The target is a DUF6974 domain-containing protein from Alphaproteobacteria.

Target sequence: MLVNFTSGVFRSEKEMELYQFRWSQVRDKYLPLLREQGLVRYAGMKIWNKHGKTQMGWLFEYSDPEAYKRCQSIFKEIEADMGDLELQLTAYRGVVIEDYDWKS

Starting nanobody, numbered sequentially along the chain: QVKLQESGGGLVQPGESLTLSCAVSVRLSSLRYSGWYRQAPGKQREMVASIFRTGTLIYLDSVKGRFTVSRDNTKNTVKLQMNSLKPEDTAIYYCNATRRVGGSLQTYWGQGTQVTVSS

Predicted starting complex, target first:
Amino acid sequence: MLVNFTSGVFRSEKEMELYQFRWSQVRDKYLPLLREQGLVRYAGMKIWNKHGKTQMGWLFEYSDPEAYKRCQSIFKEIEADMGDLELQLTAYRGVVIEDYDWKS
Amino acid sequence: QVKLQESGGGLVQPGESLTLSCAVSVRLSSLRYSGWYRQAPGKQREMVASIFRTGTLIYLDSVKGRFTVSRDNTKNTVKLQMNSLKPEDTAIYYCNATRRVGGSLQTYWGQGTQVTVSS
Repeated sequence: MLVNFTSGVFRSEKEMELYQFRWSQVRDKYLPLLREQGLVRYAGMKIWNKHGKTQMGWLFEYSDPEAYKRCQSIFKEIEADMGDLELQLTAYRGVVIEDYDWKS
Repeated sequence: QVKLQESGGGLVQPGESLTLSCAVSVRLSSLRYSGWYRQAPGKQREMVASIFRTGTLIYLDSVKGRFTVSRDNTKNTVKLQMNSLKPEDTAIYYCNATRRVGGSLQTYWGQGTQVTVSS
């Protein structure tokens, strides 16, 4: 399993909220396409302890590295559909080496 | 409102080919993406192939190299060329189309066409 964490820093809280709103309007059409290509978990978050609350994070878990590659063309389509809001992106990708679940 | 009408389904032997067509009641350029899903008895509906307005293509892994999705802008149709058909391709095939309506996306479905590949 491969995990990607991407963060986005916005120019303002209002632009961050507009971006999240735009995503909420379209995600139900894109998330199923991603799932069919091997995205197994998605989590979006507001990052509250950095950059004055103008930062979001997105966690993506993929079944394998090939699923990550298959999803990239869909993310390009998502970016084209989301409009022209400016944000600074940083991404970290890693292969899972330890995996514990205490929710049971 | 977008209306979709599938045609081209039928009964074929393994290894044969079929072409599905989907007539779309709006210009294809107004769609964000369109394509084909299928549902076999007792299975969940799955995406088979999709084509974005930009030309980006996505396929179910098990049909890659055998199926080709395309658009005919002159006839306003979305097509699925299905080659080297196998019994596991037996399903109802649905055309779909997705377009932006206001700030959101709306998906429209056809009635479906049966494809049966005999054993």

Every structure and outcome here is a computed prediction, not a laboratory measurement.

## Trial 1

With F52L/T98N/R100K in place, the binder is predicted to bind far worse than the starting design, the initial baseline. Originally, CDR2's F52 packs against target Y30 and E77, while in CDR3, T98 meets target K29 and R100 forms a salt bridge with target D81. The variant has no reliable pose, so the responsible swap is unclear.

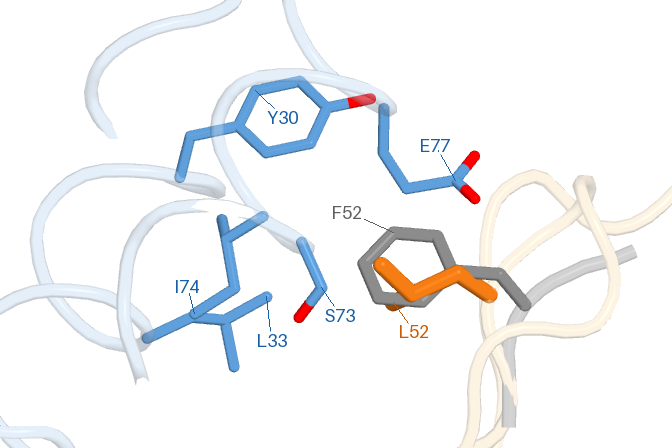
F52L on the earlier pose near target Y30 and E77, with the old side chain gray, the new one orange and target residues blue. Here and below, any dashes link polar atoms that lie close in one sampled model; the discussion ignores those that don't recur across predictions.

## Trial 2

The T56I/I58V/Y59T form performs worse than the baseline in prediction. The binder docks differently: position 56 trades its hydrogen bond to target E77 for contact with target L33, position 58 leaves target I74 for K29 and P32, and position 59 loses its backbone bond to target Q37. Isoleucine lacks threonine's hydroxyl, which may help dislodge CDR2.

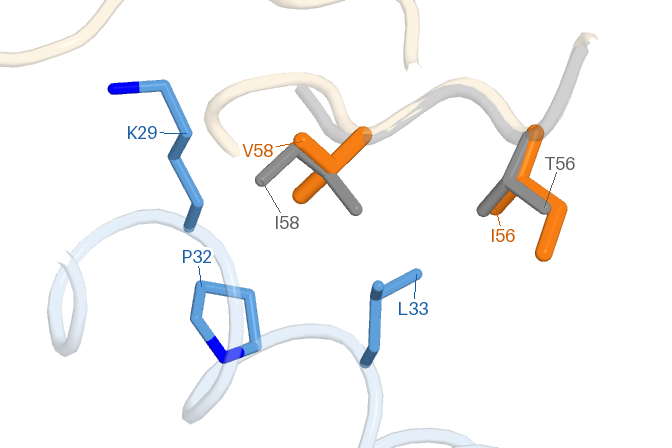
I58V and T56I near target K29, P32 and L33, with the old binder laid onto the new pose.

## Trial 3

F52R/T54Y/G103L is expected to be highly detrimental to binding. Binder T54 normally hydrogen-bonds to target E77, and CDR3's G103 only grazes target Q25 and V26. No dependable pose emerges, so nothing suggests that arginine at 52 exploits the nearby acid.

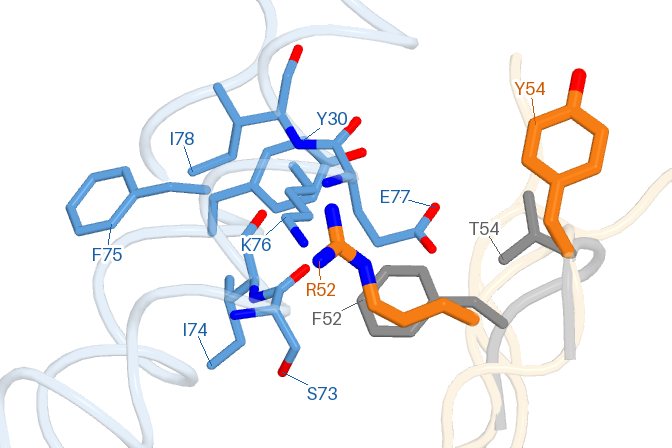
F52R and T54Y on the earlier pose near target Y30, I74 and E77.

## Trial 4

Y33F/F52P gives a much poorer predicted binder, with no trustworthy placement. In CDR1, Y33 loses the hydroxyl available to bond with the backbone of target K29. Proline removes the ring lying against target Y30 and may also distort CDR2.

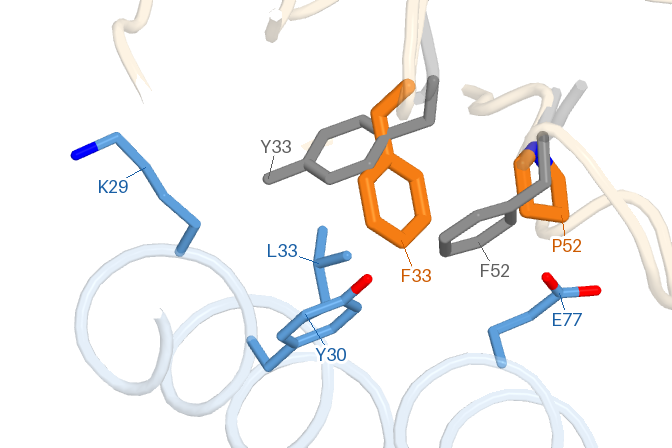
Y33F and F52P on the earlier pose near target K29, Y30, L33 and E77.

## Trial 5

T56Y leaves the binder far less sticky in the model, and its docking uncertain. This swap alone replaces a threonine that touches and hydrogen-bonds to target E77. Tyrosine keeps a hydroxyl, but probably holds it too far out on too bulky a side chain.

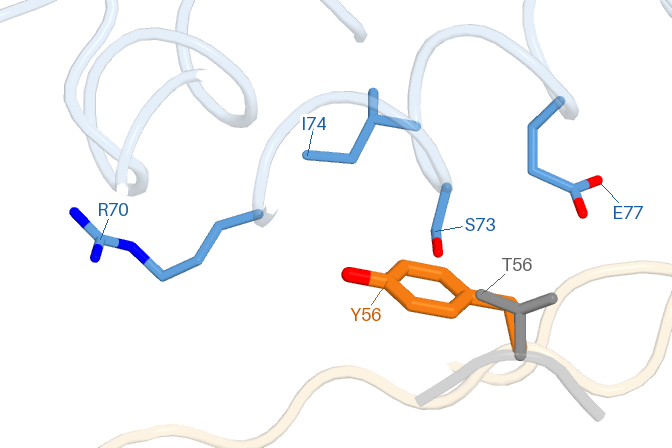
T56Y near target R70, S73, I74 and E77.

## Trial 6

With Y33L, the binder is predicted to bind better, and this becomes the baseline. Tyrosine bonded to the backbone of target K29 and packed against target L33, which the new leucine only brushes. Meanwhile, binder R32 gains packing with target E77, and binder R100 with target D81. The smaller side chain may let these arginines settle closer.

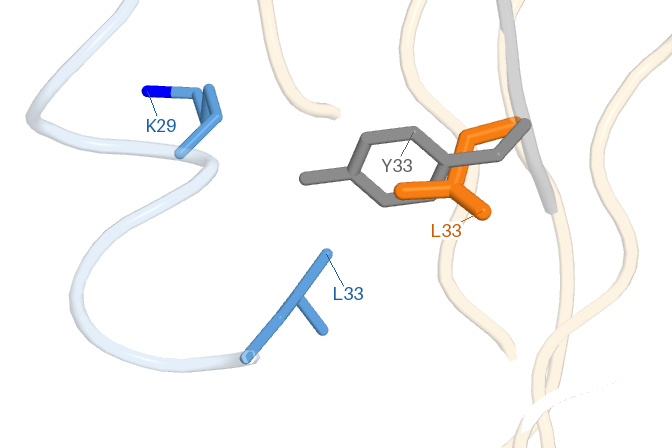
Y33L beside target K29 and L33.

## Trial 7

Against the target, F52V/T54I/S104A is computed to perform far worse than the baseline, yielding no credible pose. It removes the aromatic ring against target Y30, a hydroxyl directed at target E77, and a serine resting on target Q25. Their separate costs are unknown.

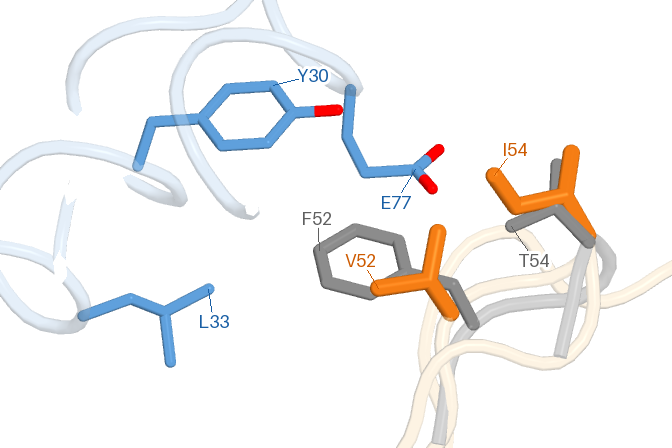
F52V and T54I on the earlier pose near target Y30, L33 and E77.

## Trial 8

I58L/G103V is predicted to benefit binding, and both swaps carry forward. Leucine keeps isoleucine's hydrophobic contacts with target L33 and I74, while valine packs against target F21 and Q25, where glycine offered little. Framework M47 and L60 also gain contact with target L33 and E36, respectively. Broader packing plausibly explains the gain, though neither swap is tested alone.

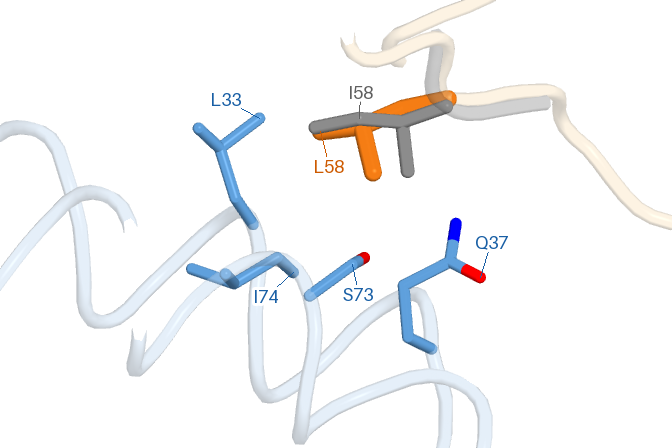
I58L among target L33, Q37, S73 and I74.

## Trial 9

T54H/L58Y/R100N makes a far poorer binder in prediction. Larger rings replace the threonine at target E77 and the leucine against target L33 and I74, and the charge paired with target D81 disappears. Crowding is possible, but cannot be checked without a reliable pose.

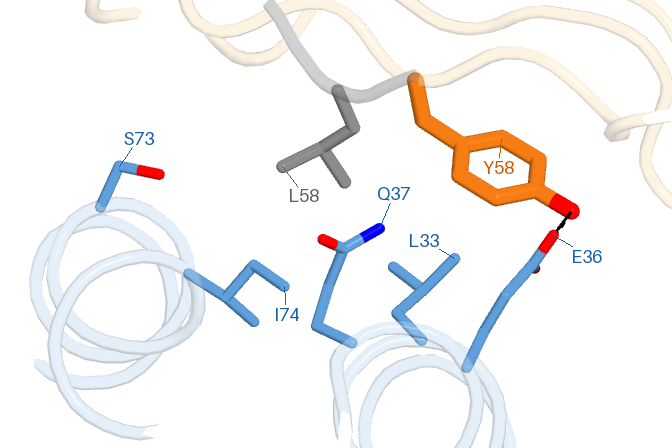
L58Y near target L33, Q37 and I74.

## Trial 10

V103P renders the modelled binder about as sticky as the baseline, and valine stays. Proline touches the same target residues, F21 and Q25, suggesting that either compact nonpolar side chain serves here.

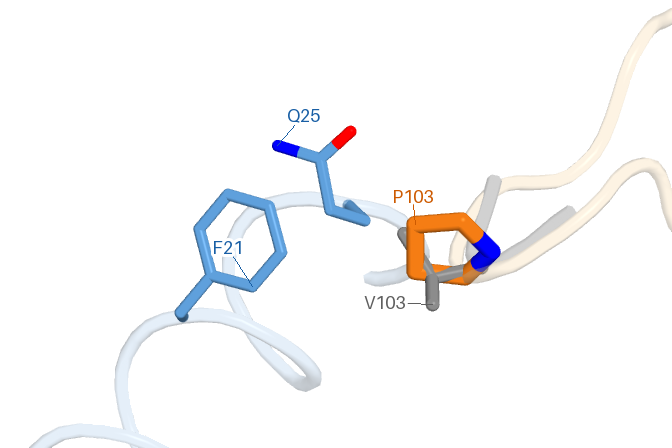
V103P beside target F21 and Q25.

## Trial 11

With T54S/R100S/T107D, predicted binding improves, and all three join the baseline. Serine 54 keeps the hydrogen bond to target E77. CDR3's position 107, previously only skimming target K29, now packs against it and forms a salt bridge. That pairing may outweigh the lost bridge from binder R100 to target D81 and the lost contact of binder V103 with target F21, although no swap is isolated.

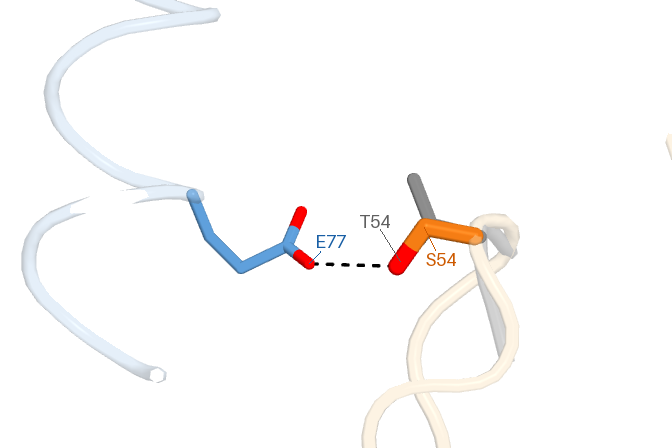
T54S beside target E77.

## Trial 12

The L105R form is predicted to perform far worse than the baseline. CDR3's leucine nestles against target V26, K29 and Y30, whereas arginine reaches only Q25. Binder L60, V103 and D107 also lose packing, though binder R32 gains some on target D81. A positive charge probably suits this largely nonpolar patch poorly, especially beside a lysine.

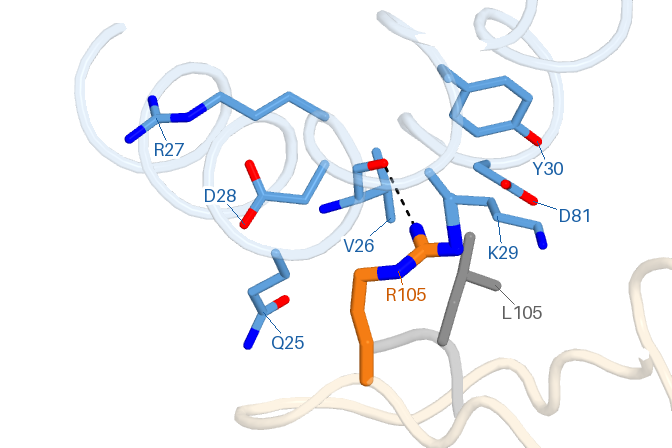
L105R near target Q25, V26, K29 and Y30.

## Trial 13

F52H is computed to be severely detrimental to binding, leaving no convincing pose. Histidine is aromatic but smaller and more polar than phenylalanine, so a ring alone seems insufficient against target Y30 and E77.

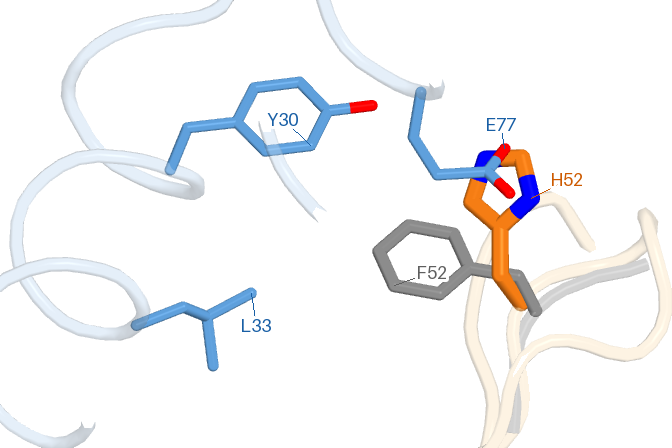
F52H on the earlier pose near target Y30, L33 and E77.

## Trial 14

F52K/L105M is expected to be a much poorer binder, and its placement is unresolved. Both residues that flank target Y30 become flexible chains. Lysine's charge at 52 could account for the loss, so methionine at 105 cannot be judged separately.

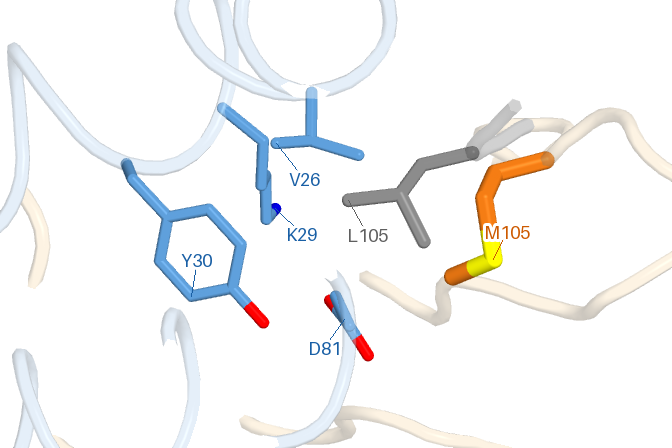
L105M on the earlier pose near target V26, K29 and Y30.

## Trial 15

S54N/T56V/L105I makes the binder far less sticky in prediction, and it docks elsewhere. Both hydroxyl bonds to target E77 vanish: binder N54 goes to target M82, G83 and D84, and binder V56 to target R22. Binder I105 leaves the Y30 patch for target R11. These modest swaps may together weaken two anchors of the original pose.

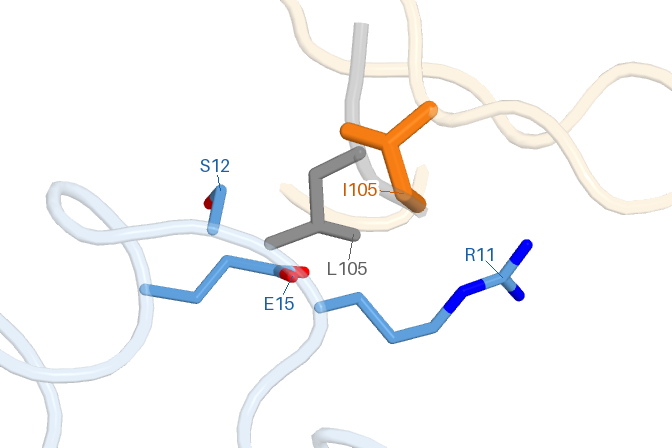
L105I near target R11, S12 and E15, with the old binder laid onto the new pose.

## Trial 16

With L33A/Y59S/L105E, the binder is predicted to bind far worse and finds no dependable pose. Alanine shortens the binder leucine now resting on target K29, and serine replaces a tyrosine whose backbone bonds to target Q37. Glutamate puts a charge against target V26 and Y30, a plausible liability given L105R.

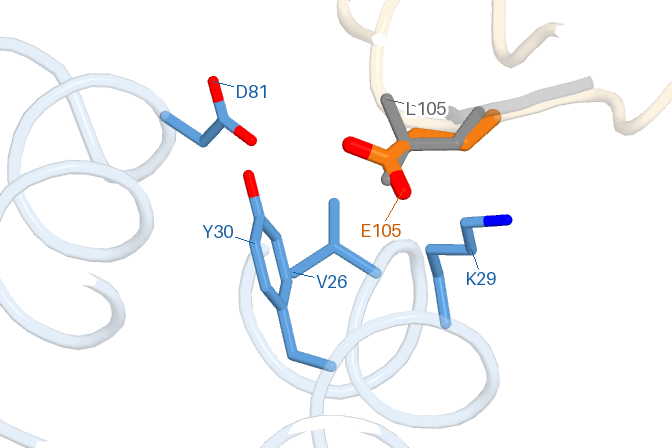
L105E on the earlier pose near target V26, K29 and Y30.

## Trial 17

The F52V/Y59F/S104A form performs far worse than the baseline in the model. Binder F59 keeps the backbone bond to target Q37, and position 104 still only grazes target Q25. Valine 52, however, touches target E77 without reaching Y30. The pose shifts, costing binder R32 its packing and backbone bond at E77, and binder M47 its bond to target E36. The missing ring is the likeliest cause.

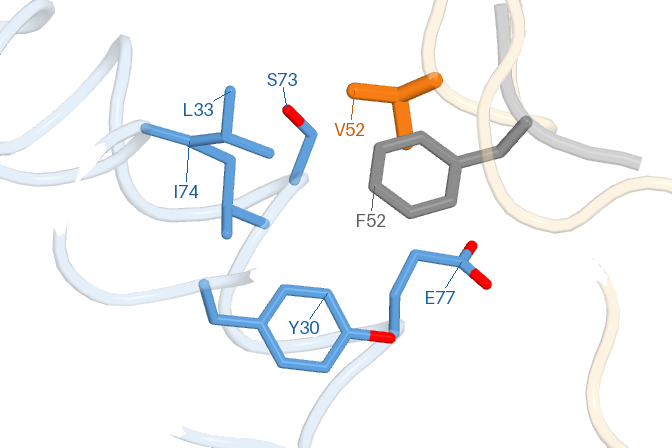
F52V near target Y30, L33 and E77.

## Trial 18

L58I/T98V/V103K is predicted to be detrimental to binding. Isoleucine still meets target L33 and I74, but valine 98 loses threonine's hydrogen bond to target K29. Lysine 103 replaces packing on target R22 and Q25 with a potentially repulsive approach to R22. Binder M47 loses its bond to target E36 and binder D107 its packing on K29, apparently outweighing new contacts from binder R32 and S104.

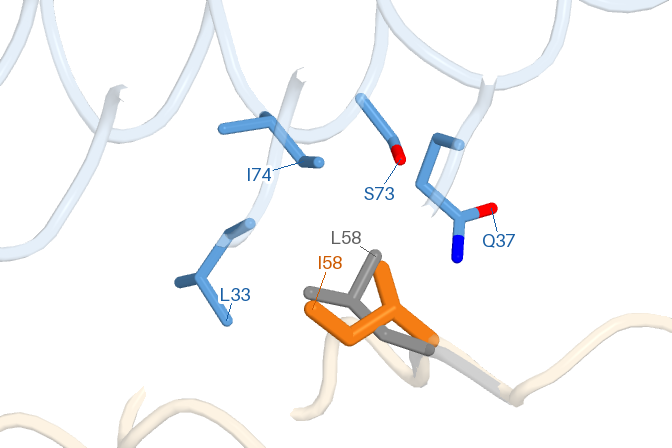
L58I among target L33, Q37, S73 and I74.

## Trial 19

F52N gives a far poorer predicted binder, with no reliable pose. A small polar amide probably cannot replace phenylalanine's broad nonpolar face against target Y30 and E77, consistent with every other replacement at 52.

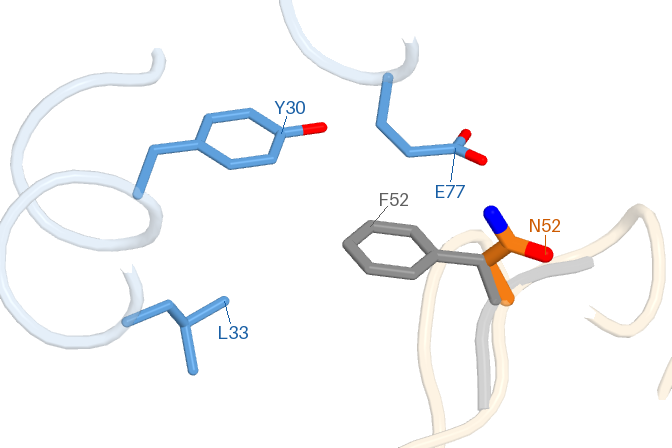
F52N on the earlier pose near target Y30, L33 and E77.

## What the predictions favor

The best design is the baseline from trial 11, carrying Y33L/T54S/I58L/R100S/G103V/T107D. It is predicted to bind far better than the start, with a confidently modelled interface.

Final sequence: QVKLQESGGGLVQPGESLTLSCAVSVRLSSLRLSGWYRQAPGKQREMVASIFRSGTLLYLDSVKGRFTVSRDNTKNTVKLQMNSLKPEDTAIYYCNATRSVGVSLQDYWGQGTQVTVSS

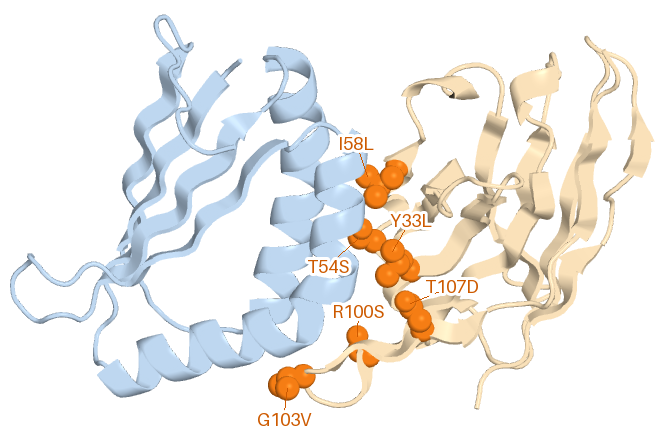
The final complex, with the target pale blue, the binder pale orange and side chains that differ from the start as orange spheres.

The predictions favor a hydrophobic core on the target's helical face: binder F52 and L105 around target Y30, and binder L58 against target L33 and I74. Single swaps support F52 and L105 directly, and favor leucine over tyrosine at binder position 33.

Around that core, they favor matched polar partners. Target E77 takes small hydroxyl side chains at binder positions 54 and 56. Binder R32, never varied, bridges target E77 and D81, while R100 appears dispensable, at least alongside D107. Target K29 pairs with binder D107 and hydrogen-bonds to binder Y37, N96 and T98. Valine or proline suits binder position 103, and the backbones of binder M47 and Y59 hold target E36 and Q37.

The predictions argue against replacing binder F52, adding bulk at 56 or placing a charge at 105. Less certainly, because these swaps come in combinations, they also disfavor removing the hydroxyls at 54, 56 and 98, or putting a positive charge at 103 beside target R22.